# Nanobody variants against a DUF4242 domain-containing protein

An exposed β-strand poses a mixed chemical problem: its backbone needs precisely placed hydrogen-bond partners, while the surrounding surface combines nonpolar patches with charged side chains. The site considered here, on a DUF4242 domain-containing protein from the Terrabacteria group, sets such a strand among helices and a loop. All structures are computed, and every outcome reflects a calculation on the modelled interface rather than a measurement.

Target sequence: MPSYLVETFLARGAAGERQAREQRASSAAEALTRAGTRVRFGGSIHLPEDEICFFTFEAPSGREAALVAQRADLEPLRVVEAVSSIETTACLADRKEHPR

Starting nanobody: QVQLVESGGGLVQPGGSLRLSCAASGFTFRGYAMNWVRQPPGKGLEWVSGIDRRGLTTTYADSVEGRFTIIRDNDKKMVYLQMTSLKTEDTAVYYCAREGVTFGDGPITPLDVEGQGTQVTVSS

In silico complex, binder last:
């Protein structure tokens, strides 16, 4: 499945909220997968100076990445397909070495 | 819940000025680009102006460029449209709109119009 970054707003001083948002993202991805839409949460990156938090999902398209982010109440602003030099890290997270 | 409340419209003569206001609540205002759209009598919605979340980049439809100025105040959660040199073709209901989710590298997304709008009527 392709990878997507979902851009959200996260204030510089709100770094403590990131873990709860990741938990919601993970739970929403699991629920959608059980309902027949394959989506997997991969993690997040907070850029405090820009007040941006990216949430990474593997999904069939950007629409499903936006859907999972909306279900998780992340307030998605932008969804882009992502390709990175660390794509194998996301694939390693798929291998049943267990959860993060 | 998202709320956008427009105000400041009225009846003006051609060449006149108005300042429209939009009060936002129910969402993280600082995170969203904001826009003004209008609906002329008997026509569909027409994009007028946009401003990025930081207020650093403004854009305008060709028909209003040089006459209208979009401004935002993130502390007060307000968007304004300063209109000058008004023309009869500017007659419309004006709405502020939150930018919807953007896909890819920059296509315009559907705008989130939630308010009742404010009527601007330009007639001699």
């Amino acid at each position: 499945m392709p990878s997507y970054l979902v851009e959200t707003f996260l204030a510089r001083g709100a770094a403590g909220e990131r873990q709860a948002r990741e938990q919601r993202a993970s739970s929403a991805a699991e629920a959608l997968t059980r309902a027949g839409t394959r989506v997997r949460f991969g993690g997040s990156i907070h850029l405090p100076e820009d007040e941006i938090c990216f949430f990474t999902f593997e999904a069939p398209s950007g629409r499903e990445a936006a859907l999972v982010a909306q279900r998780a109440d992340l307030e998605p602003l932008r969804v882009v397909e992502a390709v990175s030099s660390i794509e194998t890290t996301a694939c390693l997270a798929d291998r049943k070495e267990h959860p993060r | 819940q998202v709320q956008l409340v427009e105000s400041g419209g009225g009846l003006v003569q051609p060449g006149g000025s108005l300042r429209l206001s939009c009060a936002a609540s129910g969402f993280t205002f600082r995170g969203y680009a904001m826009n003004w759209v209008r609906q002329p009598p008997g026509k569909g919605l027409e994009w007028v102006s946009g401003i990025d979340r930081r207020g650093l980049t403004t854009t305008y439809a060709d028909s209003v460029e040089g006459r209208f100025t979009i401004i935002r105040d993130n502390d007060k959660k307000m968007v304004y449209l300063q209109m000058t040199s008004l023309k009869t073709e500017d007659t419309a209901v004006y709405y502020c709109a939150r930018e919807g989710v953007t896909f890819g590298d920059g296509p315009i997304t559907p705008l989130d119009v939630e308010g009742q709008g404010t009527q601007v009527t330009v007639s001699s």

Numbering is sequential along each chain, with no antibody scheme, and residues are the nanobody's unless labelled as the target's. Each mutant is compared with the parent sequence, meaning the best design up to that point.

## 1. D105G

D105 makes only glancing contact with target R78. Swapping it for glycine reduces predicted binding. The mutant cannot be placed reliably on the target, so the cause is uncertain; a lost charge attraction or a floppier loop could contribute.

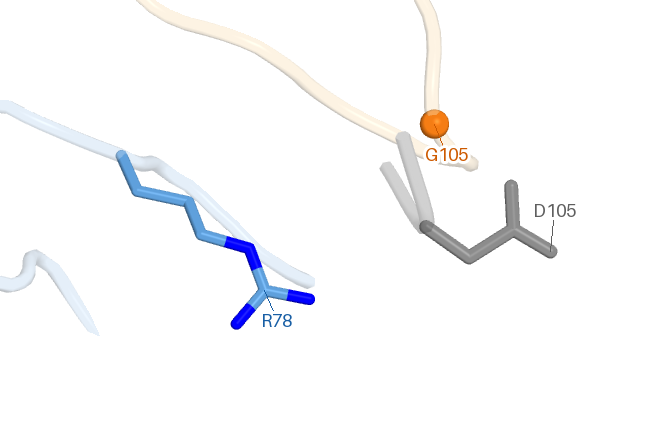
D105G overlaid on the parent's pose, with the old side chain in gray, the new residue in orange and target R78 in blue. Only one of the repeated predictions is pictured each time, with dashes for its possible hydrogen bonds; the text counts only contacts that most of the models share.

## 2. T28N+R54A

T28 rests against target F9 and hydrogen-bonds to target E75, while R54 bonds to the backbone of target D50. This mutant underperforms badly in silico. No dependable pose emerges. Both anchors may be disturbed, but the swaps cannot be judged separately.

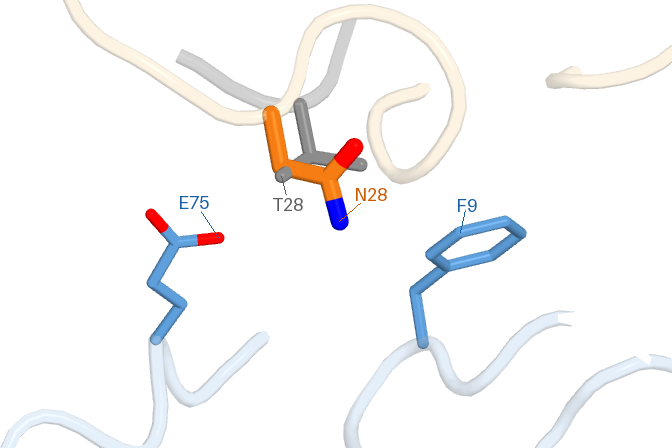
T28N with target F9 and E75.

## 3. Y32A

The ring of Y32 lies against target L77. With alanine here, predicted binding is improved, and the mutant becomes the parent sequence. A32 has no persistent target contact, so its own interactions do not explain the gain. Removing the ring may let neighbouring loops settle more favourably.

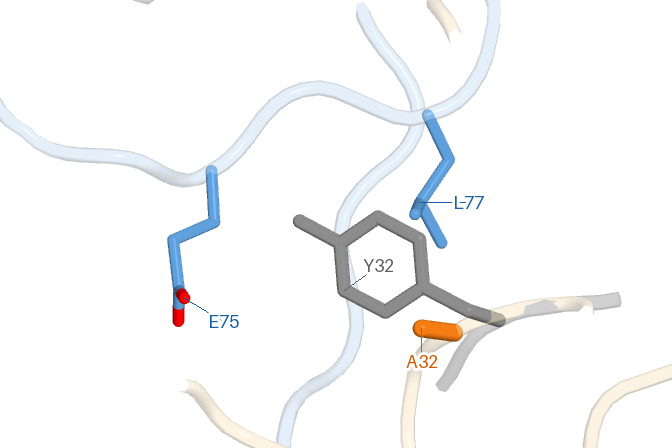
Y32A with target E75 and L77.

## 4. V101T+T102E

V101 sits against target P76, and T102 pairs backbone to backbone with target L77 and V79. Predicted binding is sharply reduced. The binding geometry is unresolved, but threonine may suit the nonpolar proline poorly, or glutamate may upset the strand pairing.

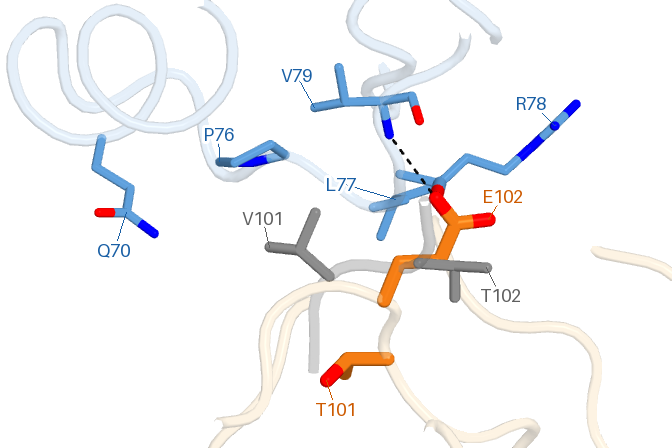
V101T+T102E with target P76, L77, R78 and V79.

## 5. T102S+G104D

T102 forms main-chain hydrogen bonds with target L77 and V79, as G104 does with target V79. The pair outperforms the parent sequence in silico and is carried forward. S102 keeps the pairing, while D104 forms a salt bridge with target R78 and leans on target V80. These additions plausibly explain the gain, although neither swap is tested alone.

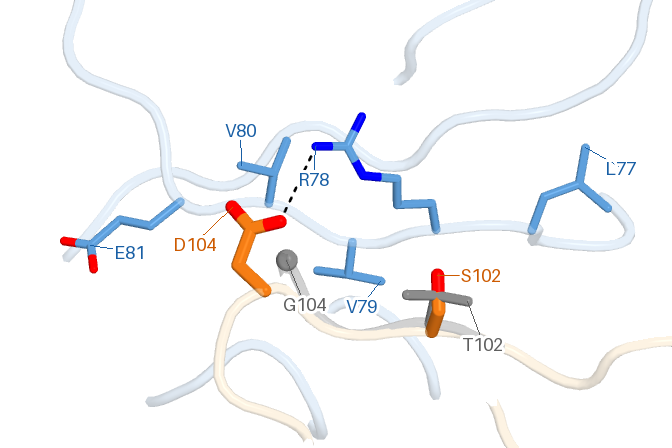
T102S+G104D along target L77, R78, V79, V80 and E81.

## 6. R30Y

R30 lies against target F9 and forms a salt bridge with target E51. Tyrosine underperforms in silico. It retains the target F9 contact, and R54 takes over the bridge to target E51. Since that carboxylate still has a partner, the cost may lie in accommodating a rigid ring.

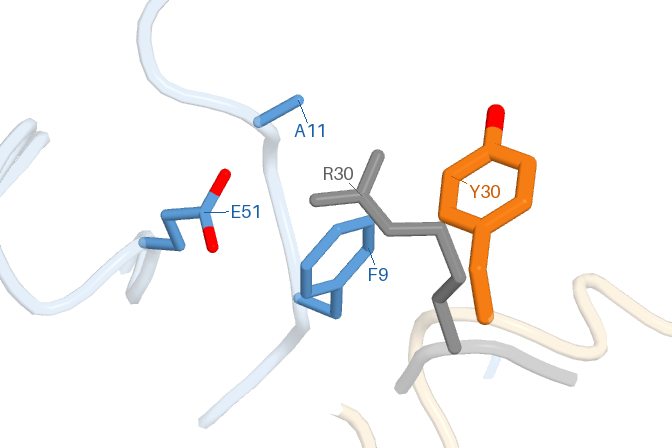
R30Y with target F9, A11 and E51.

## 7. F27R+R30H

F27 grazes target E75, and R30 engages target F9 and E51. Together the swaps greatly reduce predicted binding. No trustworthy pose is available to interpret. Arginine might deprive the loop of hydrophobic support, or histidine might fit poorly at position 30.

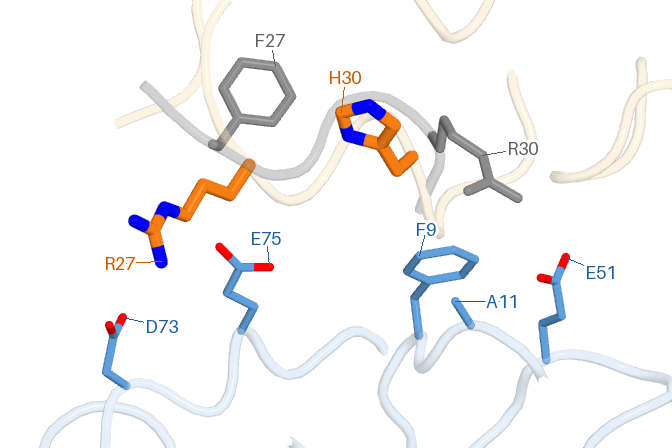
F27R+R30H with target F9, E51 and E75.

## 8. F103N

F103 nestles against G62, R63 and A66 of a target helix and V79 of the target strand. Predicted binding is reduced with asparagine. N103 only brushes target R78 and V79; V101 gains contact with target R78, but D104 loses target V80. A small polar amide probably cannot cover the surface between helix and strand.

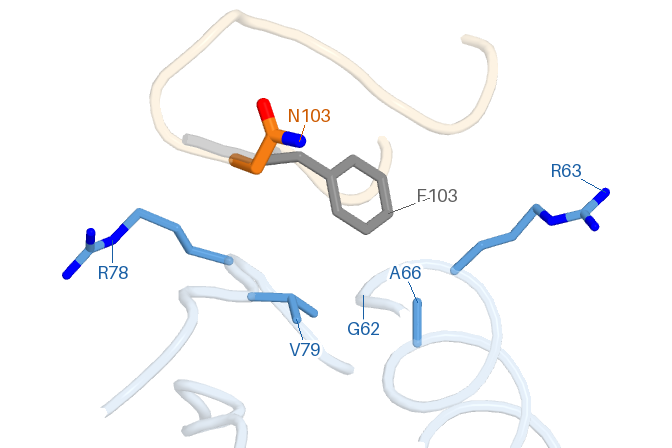
F103N with target G62, R63, A66, R78 and V79.

## 9. R30Q

Glutamine replaces the arginine that contacts target F9 and pairs with target E51. Predicted binding is essentially unchanged, and the parent sequence keeps R30. Q30 still rests on target F9 without the salt bridge, suggesting that a flexible side chain serves here with or without charge.

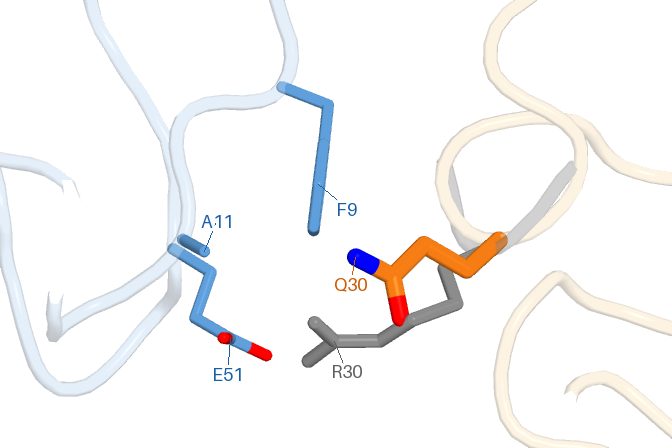
R30Q with target F9, A11 and E51.

## 10. S102H+F103W

S102 pairs with the backbone of target L77 and V79, while F103 spans helix and strand. The mutant underperforms by a wide margin in silico. W103 reaches the same target residues as phenylalanine, but H102 lacks the bond to target L77. Extra bulk at either position may pry the backbones apart.

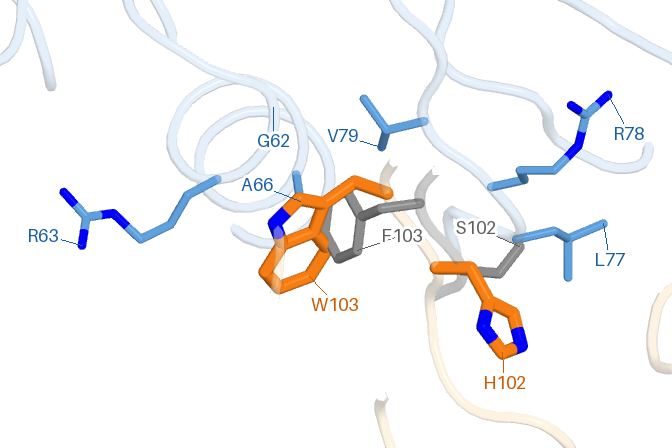
S102H+F103W with target G62, R63, A66, L77 and V79.

## 11. T28N+V101D

T28 contacts target F9 and hydrogen-bonds to target E75; V101 meets target P76. Predicted binding is strongly reduced, and the complex has no well-defined pose. A carboxylate beside proline is plausibly costly, though T28N, shared with mutant 2, could also be responsible.

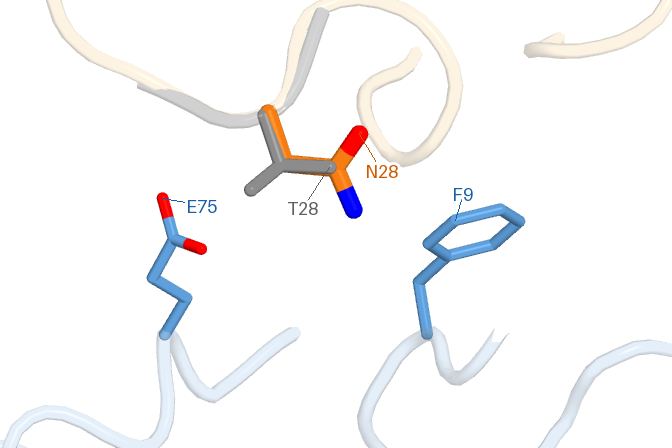
T28N overlaid on the parent's pose, with target F9 and E75.

## 12. G100S+F103Y

G100 lightly touches target L77, and F103 covers target G62, R63, A66 and V79. In silico, this combination falls far short of the parent sequence. Its placement is uncertain, leaving open whether the new side chain at 100 or the hydroxyl at 103 interferes.

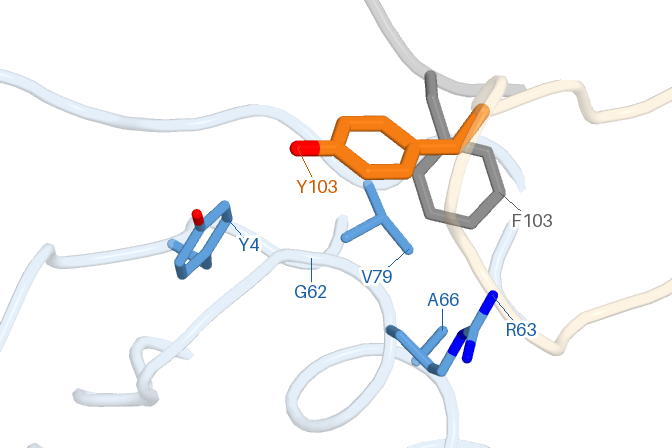
F103Y with target Y4, G62, R63, A66 and V79.

## 13. F103L

Leucine replaces the ring that links the target helix to target V79. The result is a large reduction in predicted binding. L103 holds target V79 but loses the helix, while S102 gains contact with target R78. Hydrophobicity alone seems insufficient without the reach of a flat ring.

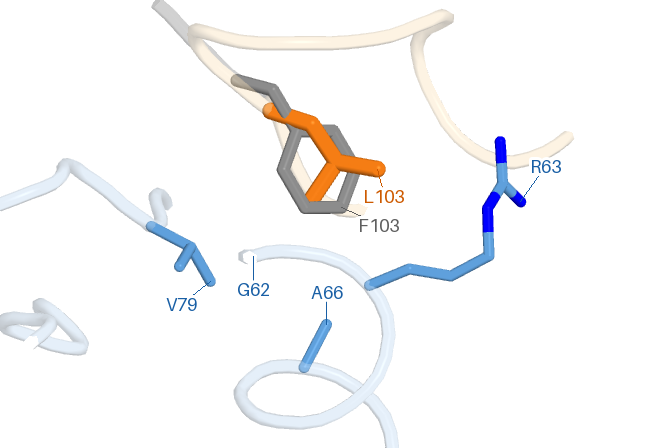
F103L with target G62, R63, A66 and V79.

## 14. G31L+G100L

Both glycines skim target L77, and G31 also skims target F9. The double leucine mutant underperforms severely in silico, with no reliable pose. Either site may lack room for a side chain or depend on glycine's backbone freedom.

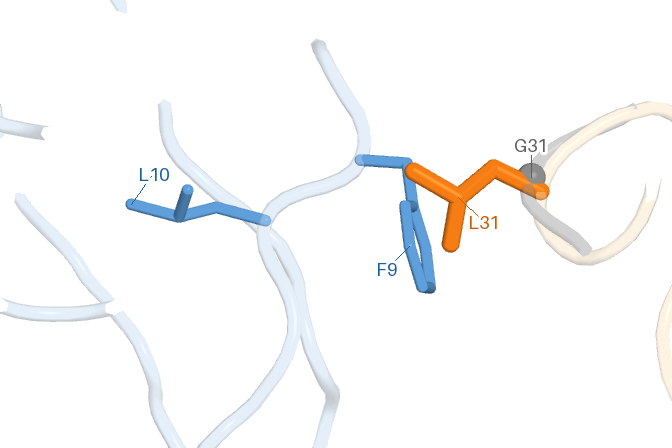
G31L overlaid on the parent's pose, with target F9 and L10.

## 15. G106D

G106 has no consistent contact with the target. Aspartate improves predicted binding and joins the parent sequence. D106 makes only marginal contact with target R63, so the benefit may come from longer-range charge attraction or a less flexible loop.

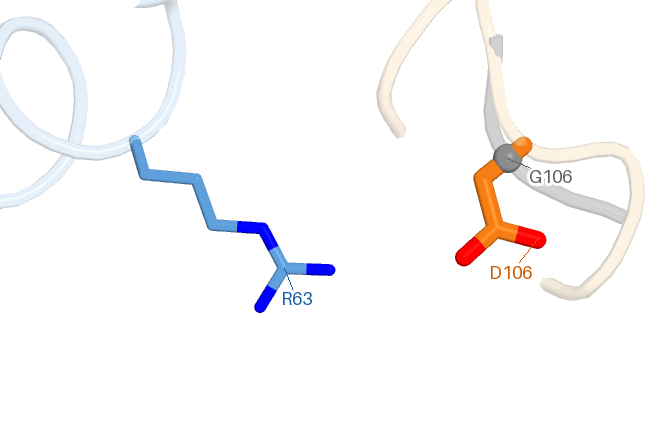
G106D with target R63.

## 16. V101F

V101 rests on target P76. Enlarging it to phenylalanine greatly reduces predicted binding. F101 spreads over target A66, P76, L77, R78 and V79, yet D104 loses its hydrogen bond to the backbone of target E81. The ring may win its contacts by displacing the rest of the loop.

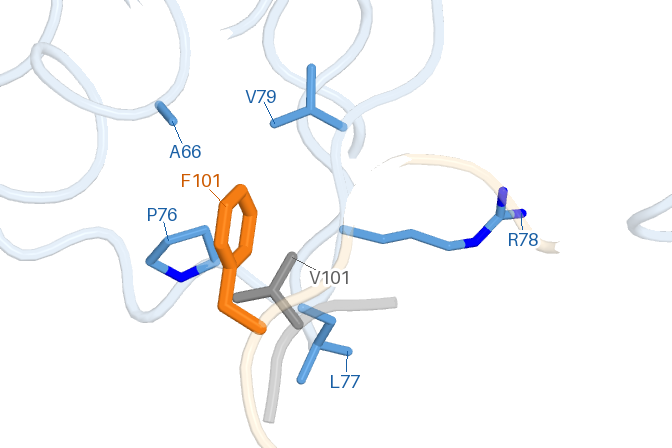
V101F with target A66, P76, L77, R78 and V79, the parent overlaid on the mutant's pose.

## 17. S102K+F103Y

S102 bonds to the backbone of target L77 and V79, and F103 contacts target G62, R63, A66 and V79. Predicted binding stays about level, and the parent sequence is retained. All these contacts persist, and K102 also lies along target R78. Tyrosine's tolerance here points to G100S as the likelier problem in mutant 12, unless lysine compensates.

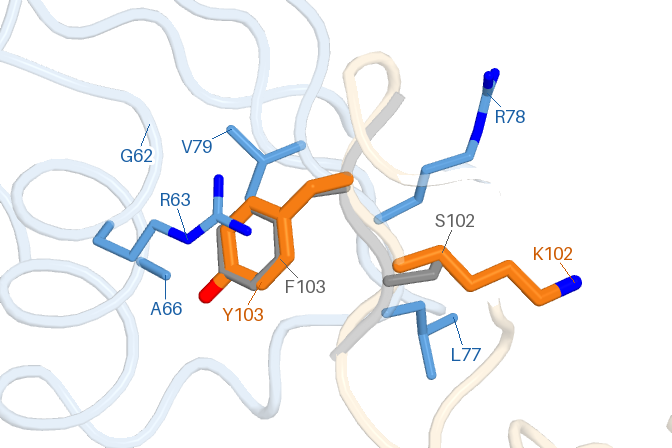
S102K+F103Y with target G62, R63, A66, L77, R78 and V79.

## What the target asks of a binder

The best design overall is Y32A+T102S+G104D+G106D, which far outperforms the starting nanobody in silico and has a confidently modelled interface.

Final nanobody: QVQLVESGGGLVQPGGSLRLSCAASGFTFRGAAMNWVRQPPGKGLEWVSGIDRRGLTTTYADSVEGRFTIIRDNDKKMVYLQMTSLKTEDTAVYYCAREGVSFDDDPITPLDVEGQGTQVTVSS

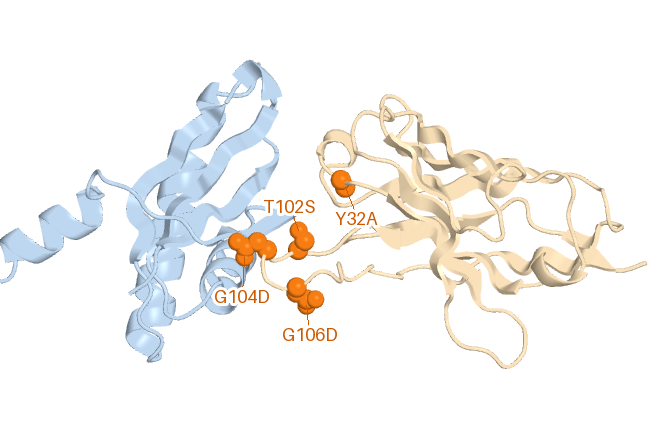
The final complex, with the target pale blue, the nanobody pale orange and side chains that differ from the start as orange spheres.

The predictions favor a loop that pairs with the backbone of target L77 and V79 through positions 102 and 104. Within it, they prefer compact, nonpolar valine at 101 against target P76, serine at 102, and phenylalanine at 103 reaching the target helix; lysine at 102 with tyrosine at 103 does about as well. Aspartates at 104 to 106 suit the neighbourhood of target R78 and R63, with D104 ultimately contacting target V80 and the backbone of target E81.

A second patch gathers T28, R30 and R53 around target F9. T28 hydrogen-bonds to target E75, R30 and R53 form salt bridges with target E51, and R54 bonds to the backbone of target E49 and D50. The models accept arginine or glutamine at 30 and prefer alanine to tyrosine at 32.

The predictions disfavor rings at 30 or 101, smaller nonaromatic residues at 103, and glycine at 105. With less certainty, because the evidence comes from paired swaps, they also argue against replacing F27, T28, G31, R54 or G100, putting polar residues at 101, or using glutamate or histidine at 102 or tryptophan at 103.